Target, large ribosomal subunit protein eL31 from a Candidatus Aenigmatarchaeota archaeon (possibly one domain of it): MTTKEIVYTIPLRKAKKKERNKRANAAIKIVREFLQRHMKVDKVKIDNKINEFIWERGMHKIPSKVKVKAIKNENIADTTLFED

Starting binder, a nanobody (VHH) of 122 residues: QVQLQESGGGLVQAGGSLRLSCAVSGSIFSSLDFDWYRQAPGKQRELVASLPTDGITGYADSVKGRFTITRDNAKNTVYLQMNSLKPEDTAVYYCHADLGGSPRSPDRPDYWGQGTQVTVSS

Here is the predicted structure of the unmutated complex.
């Protein structure tokens, strides 16, 4: 049995290139797709705190990166916002 | 056929450093995602560091700021630089690789090395 729990710093630069009213949703999509690829899972459970962090200043002014702790459980990655 | 061979383990005093190497045979080195795992006696094997082909590294919280994973494509070698070592880092360390690509293939082949022992004394 192998435990896969890891912290990634995920760049959100591509979401900042989107139309202002779509940037926050694009950022969430970037996080989900990044973790699907890097954690090798089909599903990612995005924690509410990650969502809150990305939307903190509205959908138009998103952060340039987000630090996420991800835990793999079979084919699903559970997530939390990683705070230093 | 991909084969992984770890080296660089040993006995080190707490606060010290070691660099682990993982020599990789085969022609697909640049297409592989690499990880380091570790397993202490009686514990589950845990992911320590991840280096996918896109270069965006990940680390376990317990090694944050102390360990660095890198690759050298010219030497077909992956490294784990371990600084500020603690007795809790004592484990067998394993190099792991799988093909980068579709995240939805649970059957993708993966490759493991035999492991190298790291022992950190107080």
């Amino acid at each position: 049995m192998t435990t896969k729990e890891i912290v990634y710093t995920i760049p959100l630069r591509k979401a900042k290139k989107k139309e202002r009213n779509k940037r926050a949703n694009a950022a969430i999509k970037i996080v989900r797709e990044f973790l699907q690829r890097h954690m090798k899972v089909d599903k990612v459970k995005i924690d509410n705190k990650i969502n809150e962090f990305i939307w903190e200043r509205g959908m138009h002014k998103i952060p340039s990166k987000v630090k996420v702790k991800a835990i793999k459980n079979e084919n699903i990655a559970d997530t939390t916002l990683f705070e230093d | 056929q991909v084969q992984l061979q770890e080296s660089g383990g040993g006995l080190v005093q707490a606060g010290g450093s070691l660099r682990l190497s993982c020599a990789v045979s085969g022609s697909i080195f640049s297409s592989l995602d690499f990880d380091w795992y570790r397993q202490a006696p009686g514990k589950q094997r845990e992911l320590v560091a991840s280096l996918p082909t896109d270069g965006i590294t990940g680390y376990a919280d317990s090694v944050k700021g102390r360990f660095t994973i890198t690759r050298d494509n010219a030497k077909n070698t992956v490294y784990l630089q371990m600084n500020s070592l603690k007795p809790e880092d004592t484990a067998v360390y394993y190099c792991h690789a799988d093909l980068g690509g579709s995240p939805r293939s649970p059957d993708r082949p993966d490759y493991w090395g035999q492991g190298t022992q790291v022992t950190v004394s107080s």

The site on the target includes the N-terminal strand from Thr2 to Tyr8, a helix bearing Phe34, Gln36, Arg37 and His38, and the following loop, with Lys40, Val41 and Asp42. Met1, Lys67, Lys69, Asn75 and Phe82 also form part of it. Residues are numbered sequentially along each chain, not by an antibody scheme.

Every target–binder complex here is a model, and every outcome is a prediction rather than a measurement. Each trial makes one substitution in the baseline, the best design up to that point, and is compared with it. The first baseline is the starting nanobody, which has no reliable modeled position on the target.

## Trial 1: I56L

Binder Ile56, in CDR2, becomes leucine. With the starting pose uncertain, the isoleucine has no assignable contacts.

Predicted affinity falls, and the baseline is unchanged. The variant is not reliably placed either. The substitution preserves size and hydrophobicity while moving the branch point, so shape may matter here, but no contacts are available to confirm this.

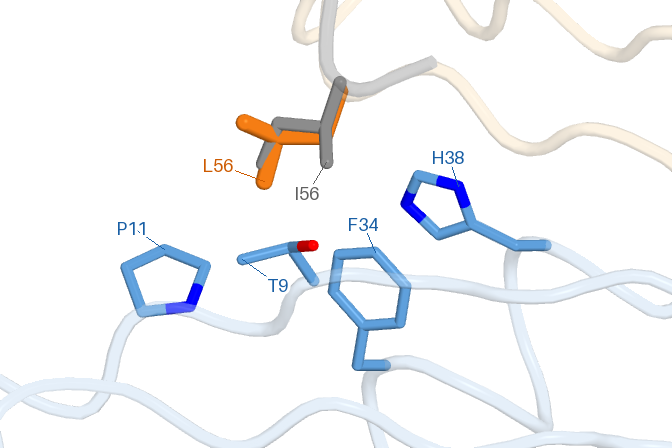
Close-up of I56L near target Thr9, Pro11, Phe34 and His38, with the old side chain in gray, the new one in orange and target residues in blue. The close-ups each come from a single predicted structure, whose polar contacts are dashed; the text counts only contacts that most of the models share.

## Trial 2: S105G

Glycine replaces binder Ser105 in CDR3, another residue whose partners cannot be read from the starting model.

The variant ranks about the same and is not adopted. Its pose remains uncertain, and neither the lost hydroxyl nor the added backbone freedom has an evident effect.

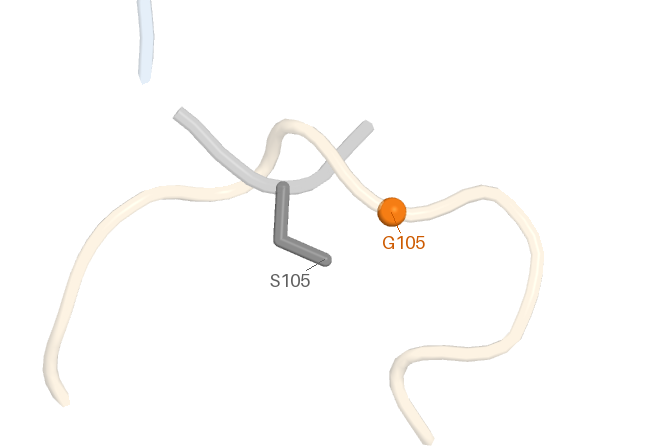
Close-up of S105G, with no target residue near enough to be drawn.

## Trial 3: G100A

This substitution adds a methyl group to binder Gly100 in CDR3, which likewise has no defined contacts.

Predicted affinity holds level, and glycine stays. Ala100 makes no consistent contact with the target, which may be why the extra methyl matters so little.

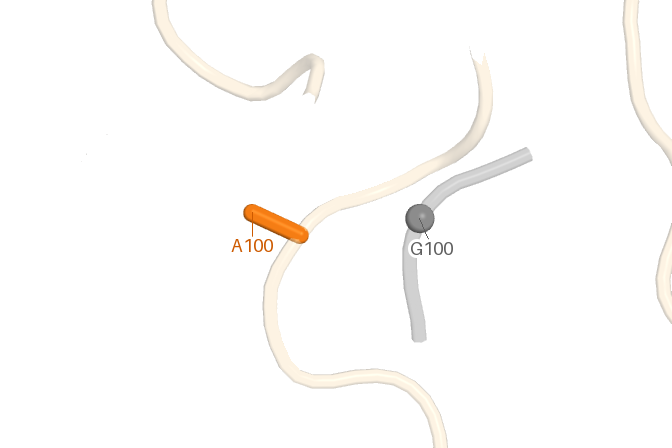
Close-up of G100A, with no target residue within drawing range.

## Trial 4: R104H

Binder Arg104, in CDR3, becomes histidine, which is shorter and mostly neutral. The arginine has no dependable position against the target.

The result is a predicted gain, and R104H enters the baseline. His104 just grazes target Asp42, too light a contact to explain the improvement. Removing a positive charge may ease the approach to a surface that carries target Arg37 and Lys40.

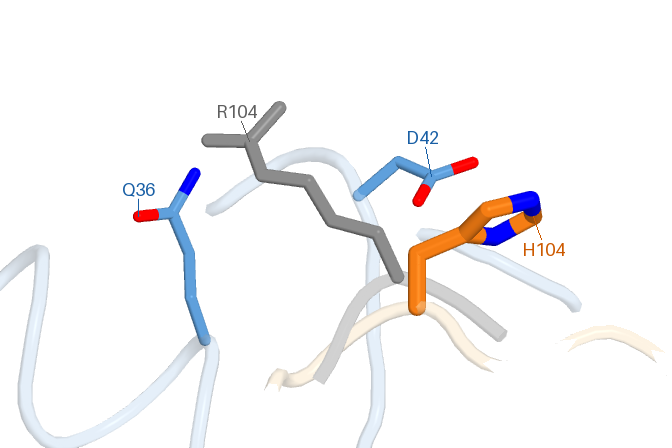
Close-up of R104H with target Gln36 and Asp42.

## Trial 5: T57W

Tryptophan replaces binder Thr57 in CDR2. The threonine lightly brushes Val7, Tyr8 and Thr9 along the target's N-terminal strand.

Predicted affinity falls sharply, so threonine is retained. The variant has no reliable pose. A plausible reading is that the bulky indole cannot be accommodated where CDR2 runs close to the strand.

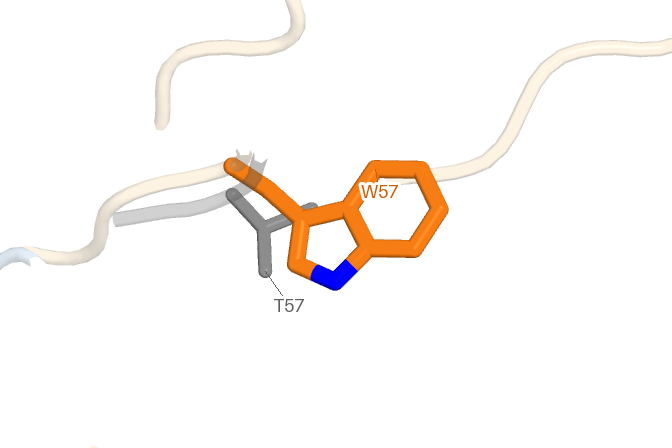
Close-up of T57W, with no target residue close enough to appear.

## Trial 6: P103N

Binder Pro103, in CDR3, has no persistent contact with the target. It is changed to asparagine, which is polar and lacks proline's backbone constraint.

The ranking is essentially unchanged, and the substitution is set aside. Asn103 also finds no steady partner. Elsewhere, binder Asp33 gains a salt bridge with target Arg37 and binder His104 settles against target Val41, but these contacts bring no net predicted benefit.

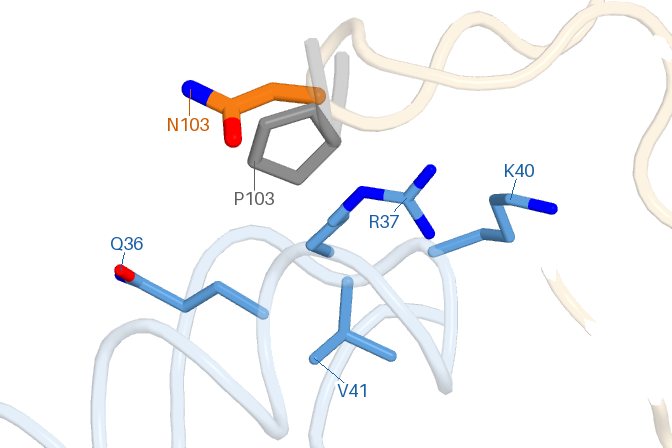
Close-up of P103N with target Gln36, Arg37, Lys40 and Val41.

## Trial 7: R108E

This trial reverses the charge of binder Arg108 in CDR3. The arginine lies close to target Lys40, which is also positive.

The variant ranks far worse and is discarded, and the model can no longer place it with confidence. Charge alone would favor glutamate beside a lysine, so the known contact does not explain the result. The arginine may have a structural role in the loop.

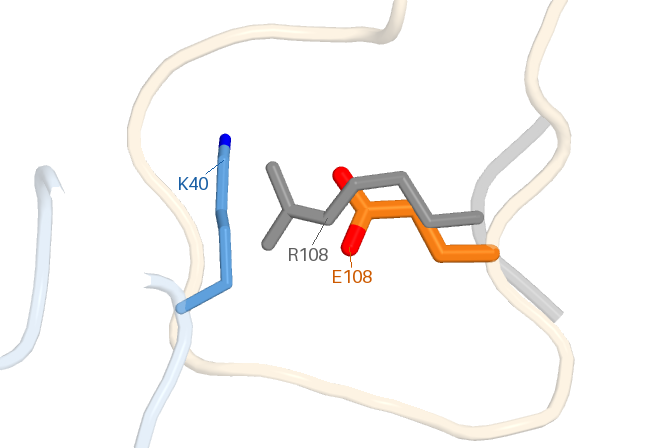
Close-up of R108E with target Lys40.

## Trial 8: R108G

Binder Arg108, still beside the like charge of target Lys40, now loses its side chain altogether.

This is predicted to weaken binding greatly, and arginine remains. The pose again becomes uncertain. Since both reversing and removing the charge are unfavorable, the arginine probably contributes something that outweighs any repulsion, perhaps support for the CDR3 conformation.

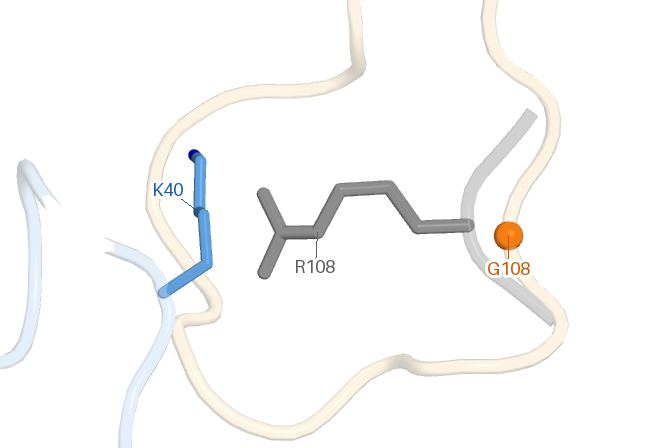
Close-up of R108G with target Lys40.

## Trial 9: P103G

Glycine replaces binder Pro103, the CDR3 residue that has no lasting hold on the target.

Predicted affinity rises, and P103G joins R104H in the baseline. Gly103 forms a backbone-to-backbone hydrogen bond with target Gln36. In addition, binder Asp33 forms a salt bridge with target Arg37, binder Asp98 packs against target Lys40, and binder His104 makes a backbone hydrogen bond to target Asp42.

Asparagine also removed the proline and produced the Asp33 salt bridge without improving the ranking, so neither feature seems sufficient. More likely, glycine's small size and wide range of backbone angles let the loop fit against the end of the target helix.

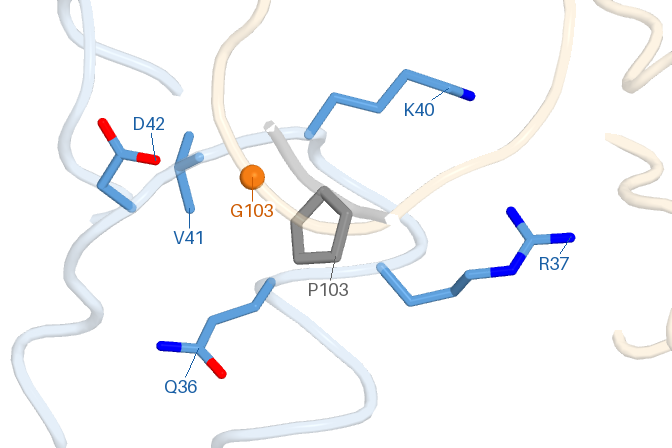
Close-up of P103G with target Gln36, Arg37, Lys40, Val41 and Asp42.

## Trial 10: P52F

Binder Pro52, in CDR2, rests against target His38. It becomes phenylalanine, a larger, aromatic residue.

A large predicted gain follows, and P52F is carried forward with the two CDR3 substitutions. Phe52 keeps the contact with target His38 and also reaches target Tyr8. Binder Ile56 leaves target Pro11 and packs against Tyr8, while binder Asp54 gains packing with target His38 and binder Asp33 with target Lys40.

The phenyl ring probably fills the space between the target's strand and helix better than proline does, with the rings of Tyr8 and His38 offering it broad, flat partners.

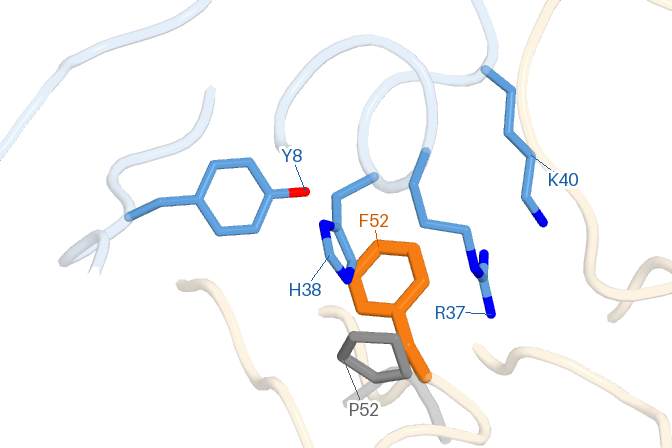
Close-up of P52F with target Tyr8, Arg37, His38 and Lys40.

## Trial 11: S50Y

Tyrosine is introduced at binder Ser50, a CDR2 residue in only marginal contact with target Ile6.

Predicted affinity falls steeply, and serine is kept. No trustworthy pose emerges for the variant. As at position 57, a large ring may crowd the target strand, which suggests that a light contact need not mean there is room to fill.

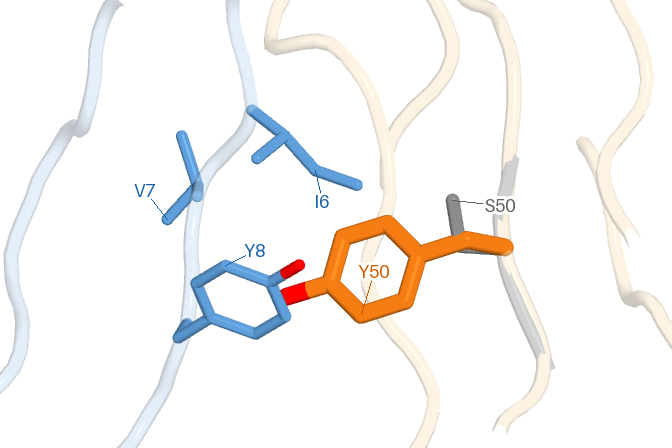
Close-up of S50Y, with the variant overlaid on the earlier design's pose, showing target Ile6, Val7 and Tyr8.

## Trial 12: D98N

Binder Asp98, in CDR3, packs against target Lys40 and forms a salt bridge with it. Asparagine offers nearly the same shape without the charge.

The variant ranks worse, leaving the baseline as it is. Asn98 still packs against the lysine, but a hydrogen bond takes the place of the salt bridge. Binder Asp33 loses its packing on that lysine, and the positive charge of binder Arg108 is no longer close to it. The weaker pairing of a neutral amide with Lys40 is the likely cost.

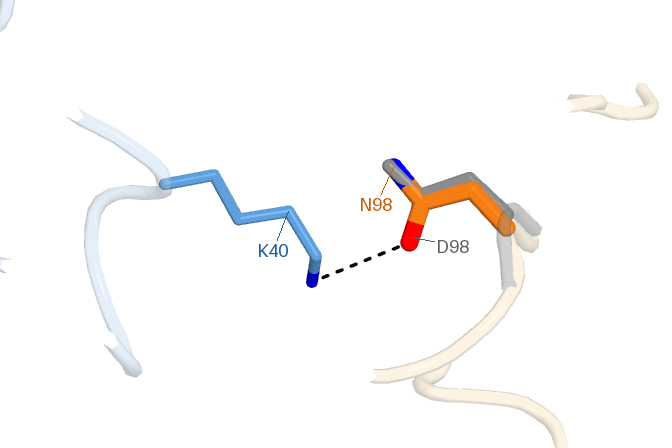
Close-up of D98N with target Lys40.

## Trial 13: D33L

Leucine replaces binder Asp33 in CDR1. The aspartate forms salt bridges with target Arg37 and Lys40 and also packs against the lysine.

The substitution brings a large predicted loss and is dropped. The variant has no dependable pose. Leucine cannot pair with either basic residue, and it probably leaves their charges poorly compensated at the interface.

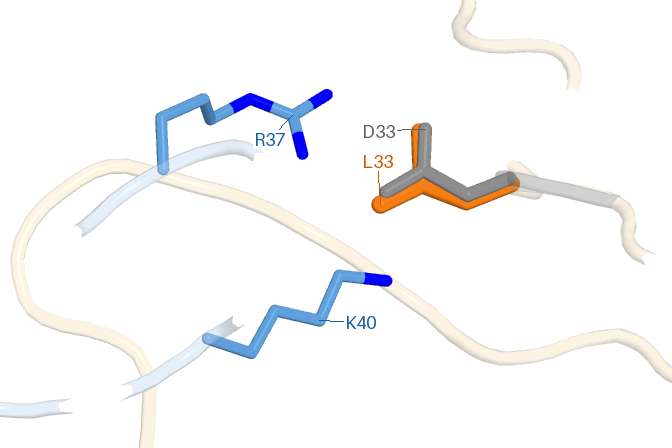
Close-up of D33L, with the variant overlaid on the earlier design's pose, showing target Arg37 and Lys40.

## Trial 14: R108Y

In the current baseline, binder Arg108 packs against target Lys40 as well as lying near its charge. Here it becomes tyrosine, which is large but neutral.

Binding is predicted to weaken, and arginine is retained. Tyr108 makes no consistent target contact. Packing is also lost between binder Asp33 and target Lys40, binder Asp54 and target His38, and binder Ser102 and target Arg37. These changes span all three CDRs, consistent with the arginine helping to seat the binder in a way that glutamate, glycine and tyrosine cannot.

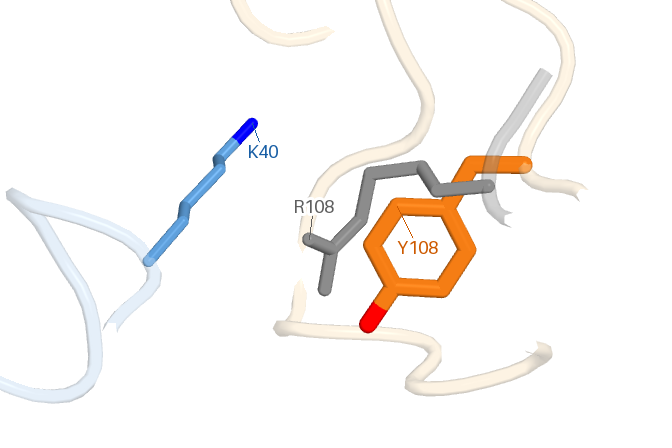
Close-up of R108Y with target Lys40.

## Trial 15: D33E

Binder Asp33, the partner of target Arg37 and Lys40, is lengthened by one methylene group while keeping its charge.

Predicted affinity falls, so aspartate stays. Glu33 preserves the salt bridges with both residues but no longer packs against the lysine. The retained charge probably explains why the loss is smaller than with leucine, while the longer, more flexible side chain may fit less well.

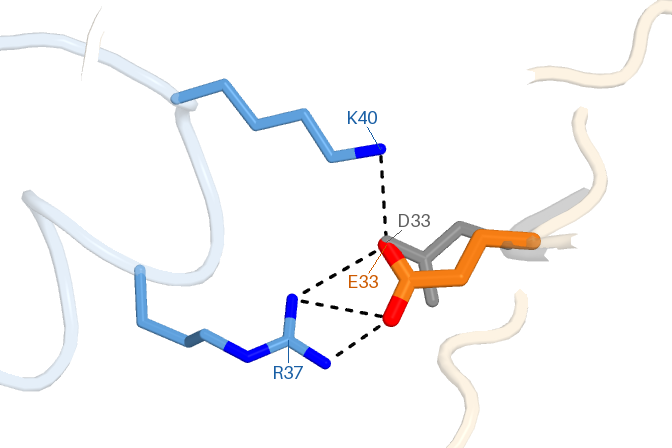
Close-up of D33E with target Arg37 and Lys40.

## Trial 16: G101Q

Glutamine replaces binder Gly101 in CDR3, which sits at the edge of contact with target Arg37 and Lys40.

There is no appreciable predicted change, and the baseline stands. Gln101 touches the same residues just as lightly, so its side chain appears to add little. Binder Asp33 loses its packing against target Lys40, suggesting that this contact alone does not account for the predicted losses in trials 12, 14 and 15.

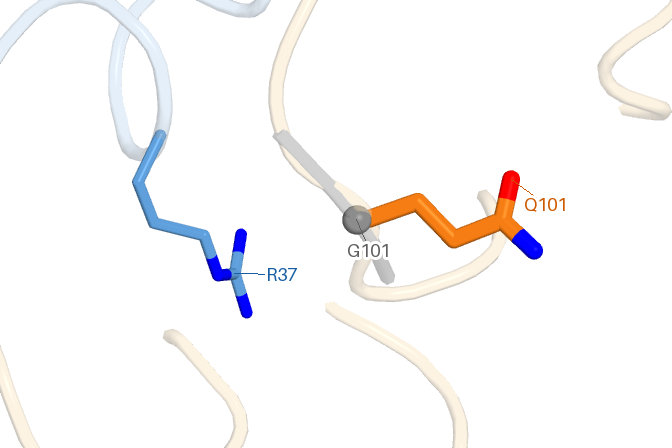
Close-up of G101Q with target Arg37.

## Trial 17: D33N

Binder Asp33 becomes asparagine, placing a neutral amide where the carboxylate pairs with target Arg37 and Lys40.

The variant ranks far worse and is not kept. Its pose cannot be assigned with confidence. Asparagine closely matches aspartate in size yet suffers a large predicted loss, as leucine does. Taken with the milder loss for glutamate, this points to negative charge as the main requirement and side-chain length as a secondary one.

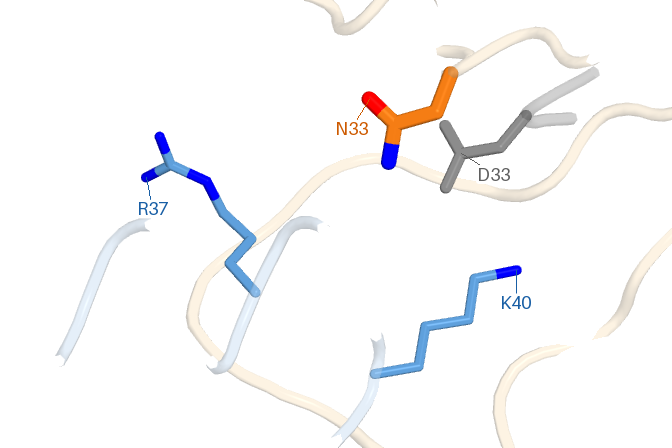
Close-up of D33N with target Arg37 and Lys40.

## The best design

The best design overall combines P52F, P103G and R104H. It ranks far better than the starting nanobody and has a confidently modeled interface.

Final sequence: QVQLQESGGGLVQAGGSLRLSCAVSGSIFSSLDFDWYRQAPGKQRELVASLFTDGITGYADSVKGRFTITRDNAKNTVYLQMNSLKPEDTAVYYCHADLGGSGHSPDRPDYWGQGTQVTVSS

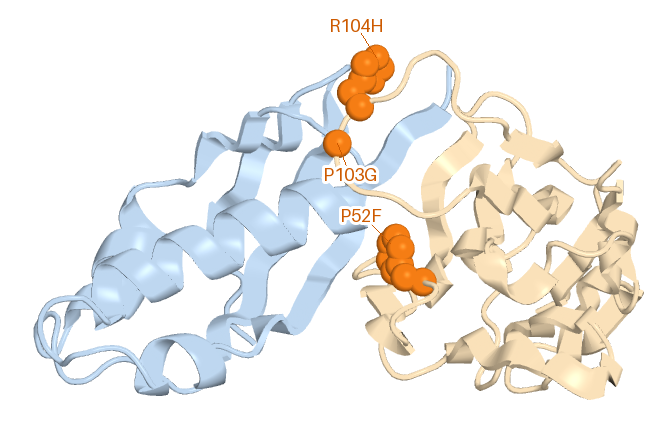
The whole final complex, with the target in pale blue, the binder in pale orange and the side chains that differ from the start as orange spheres.

## What the predictions favor

At target Arg37 and Lys40, the predictions favor acidic partners: aspartate at binder position 33, pairing with both, and at 98, pairing with the lysine. At target Tyr8 and His38, they favor hydrophobic packing from the ring of binder Phe52, alongside Ile56, which also meets target Phe34. Binder Thr53 and Asp54 add hydrogen bonds to target Arg37 and His38, respectively.

In CDR3, glycine is preferred at binder position 103, where the backbone bonds to target Gln36. Histidine is preferred to arginine at 104, where it makes a backbone hydrogen bond to target Asp42 and packs against Asn75. Arginine outranks every alternative tried at 108, despite its like-charged neighbor. The substitutions tried at 100, 101 and 105 make little difference.

The modeled interface also extends along the target's N-terminal strand. Binder Arg45 and Leu47 bond backbone to backbone with target Thr3, as binder Tyr59 does with target Val7. Binder Tyr37, Gln44 and Leu47 supply packing there. None of these positions is varied, so their individual importance is untested.

The predictions argue against bulky aromatics at binder positions 50 and 57, leucine at 56, neutralizing either Asp33 or Asp98, lengthening Asp33, and replacing Arg108 merely to relieve an apparent charge repulsion.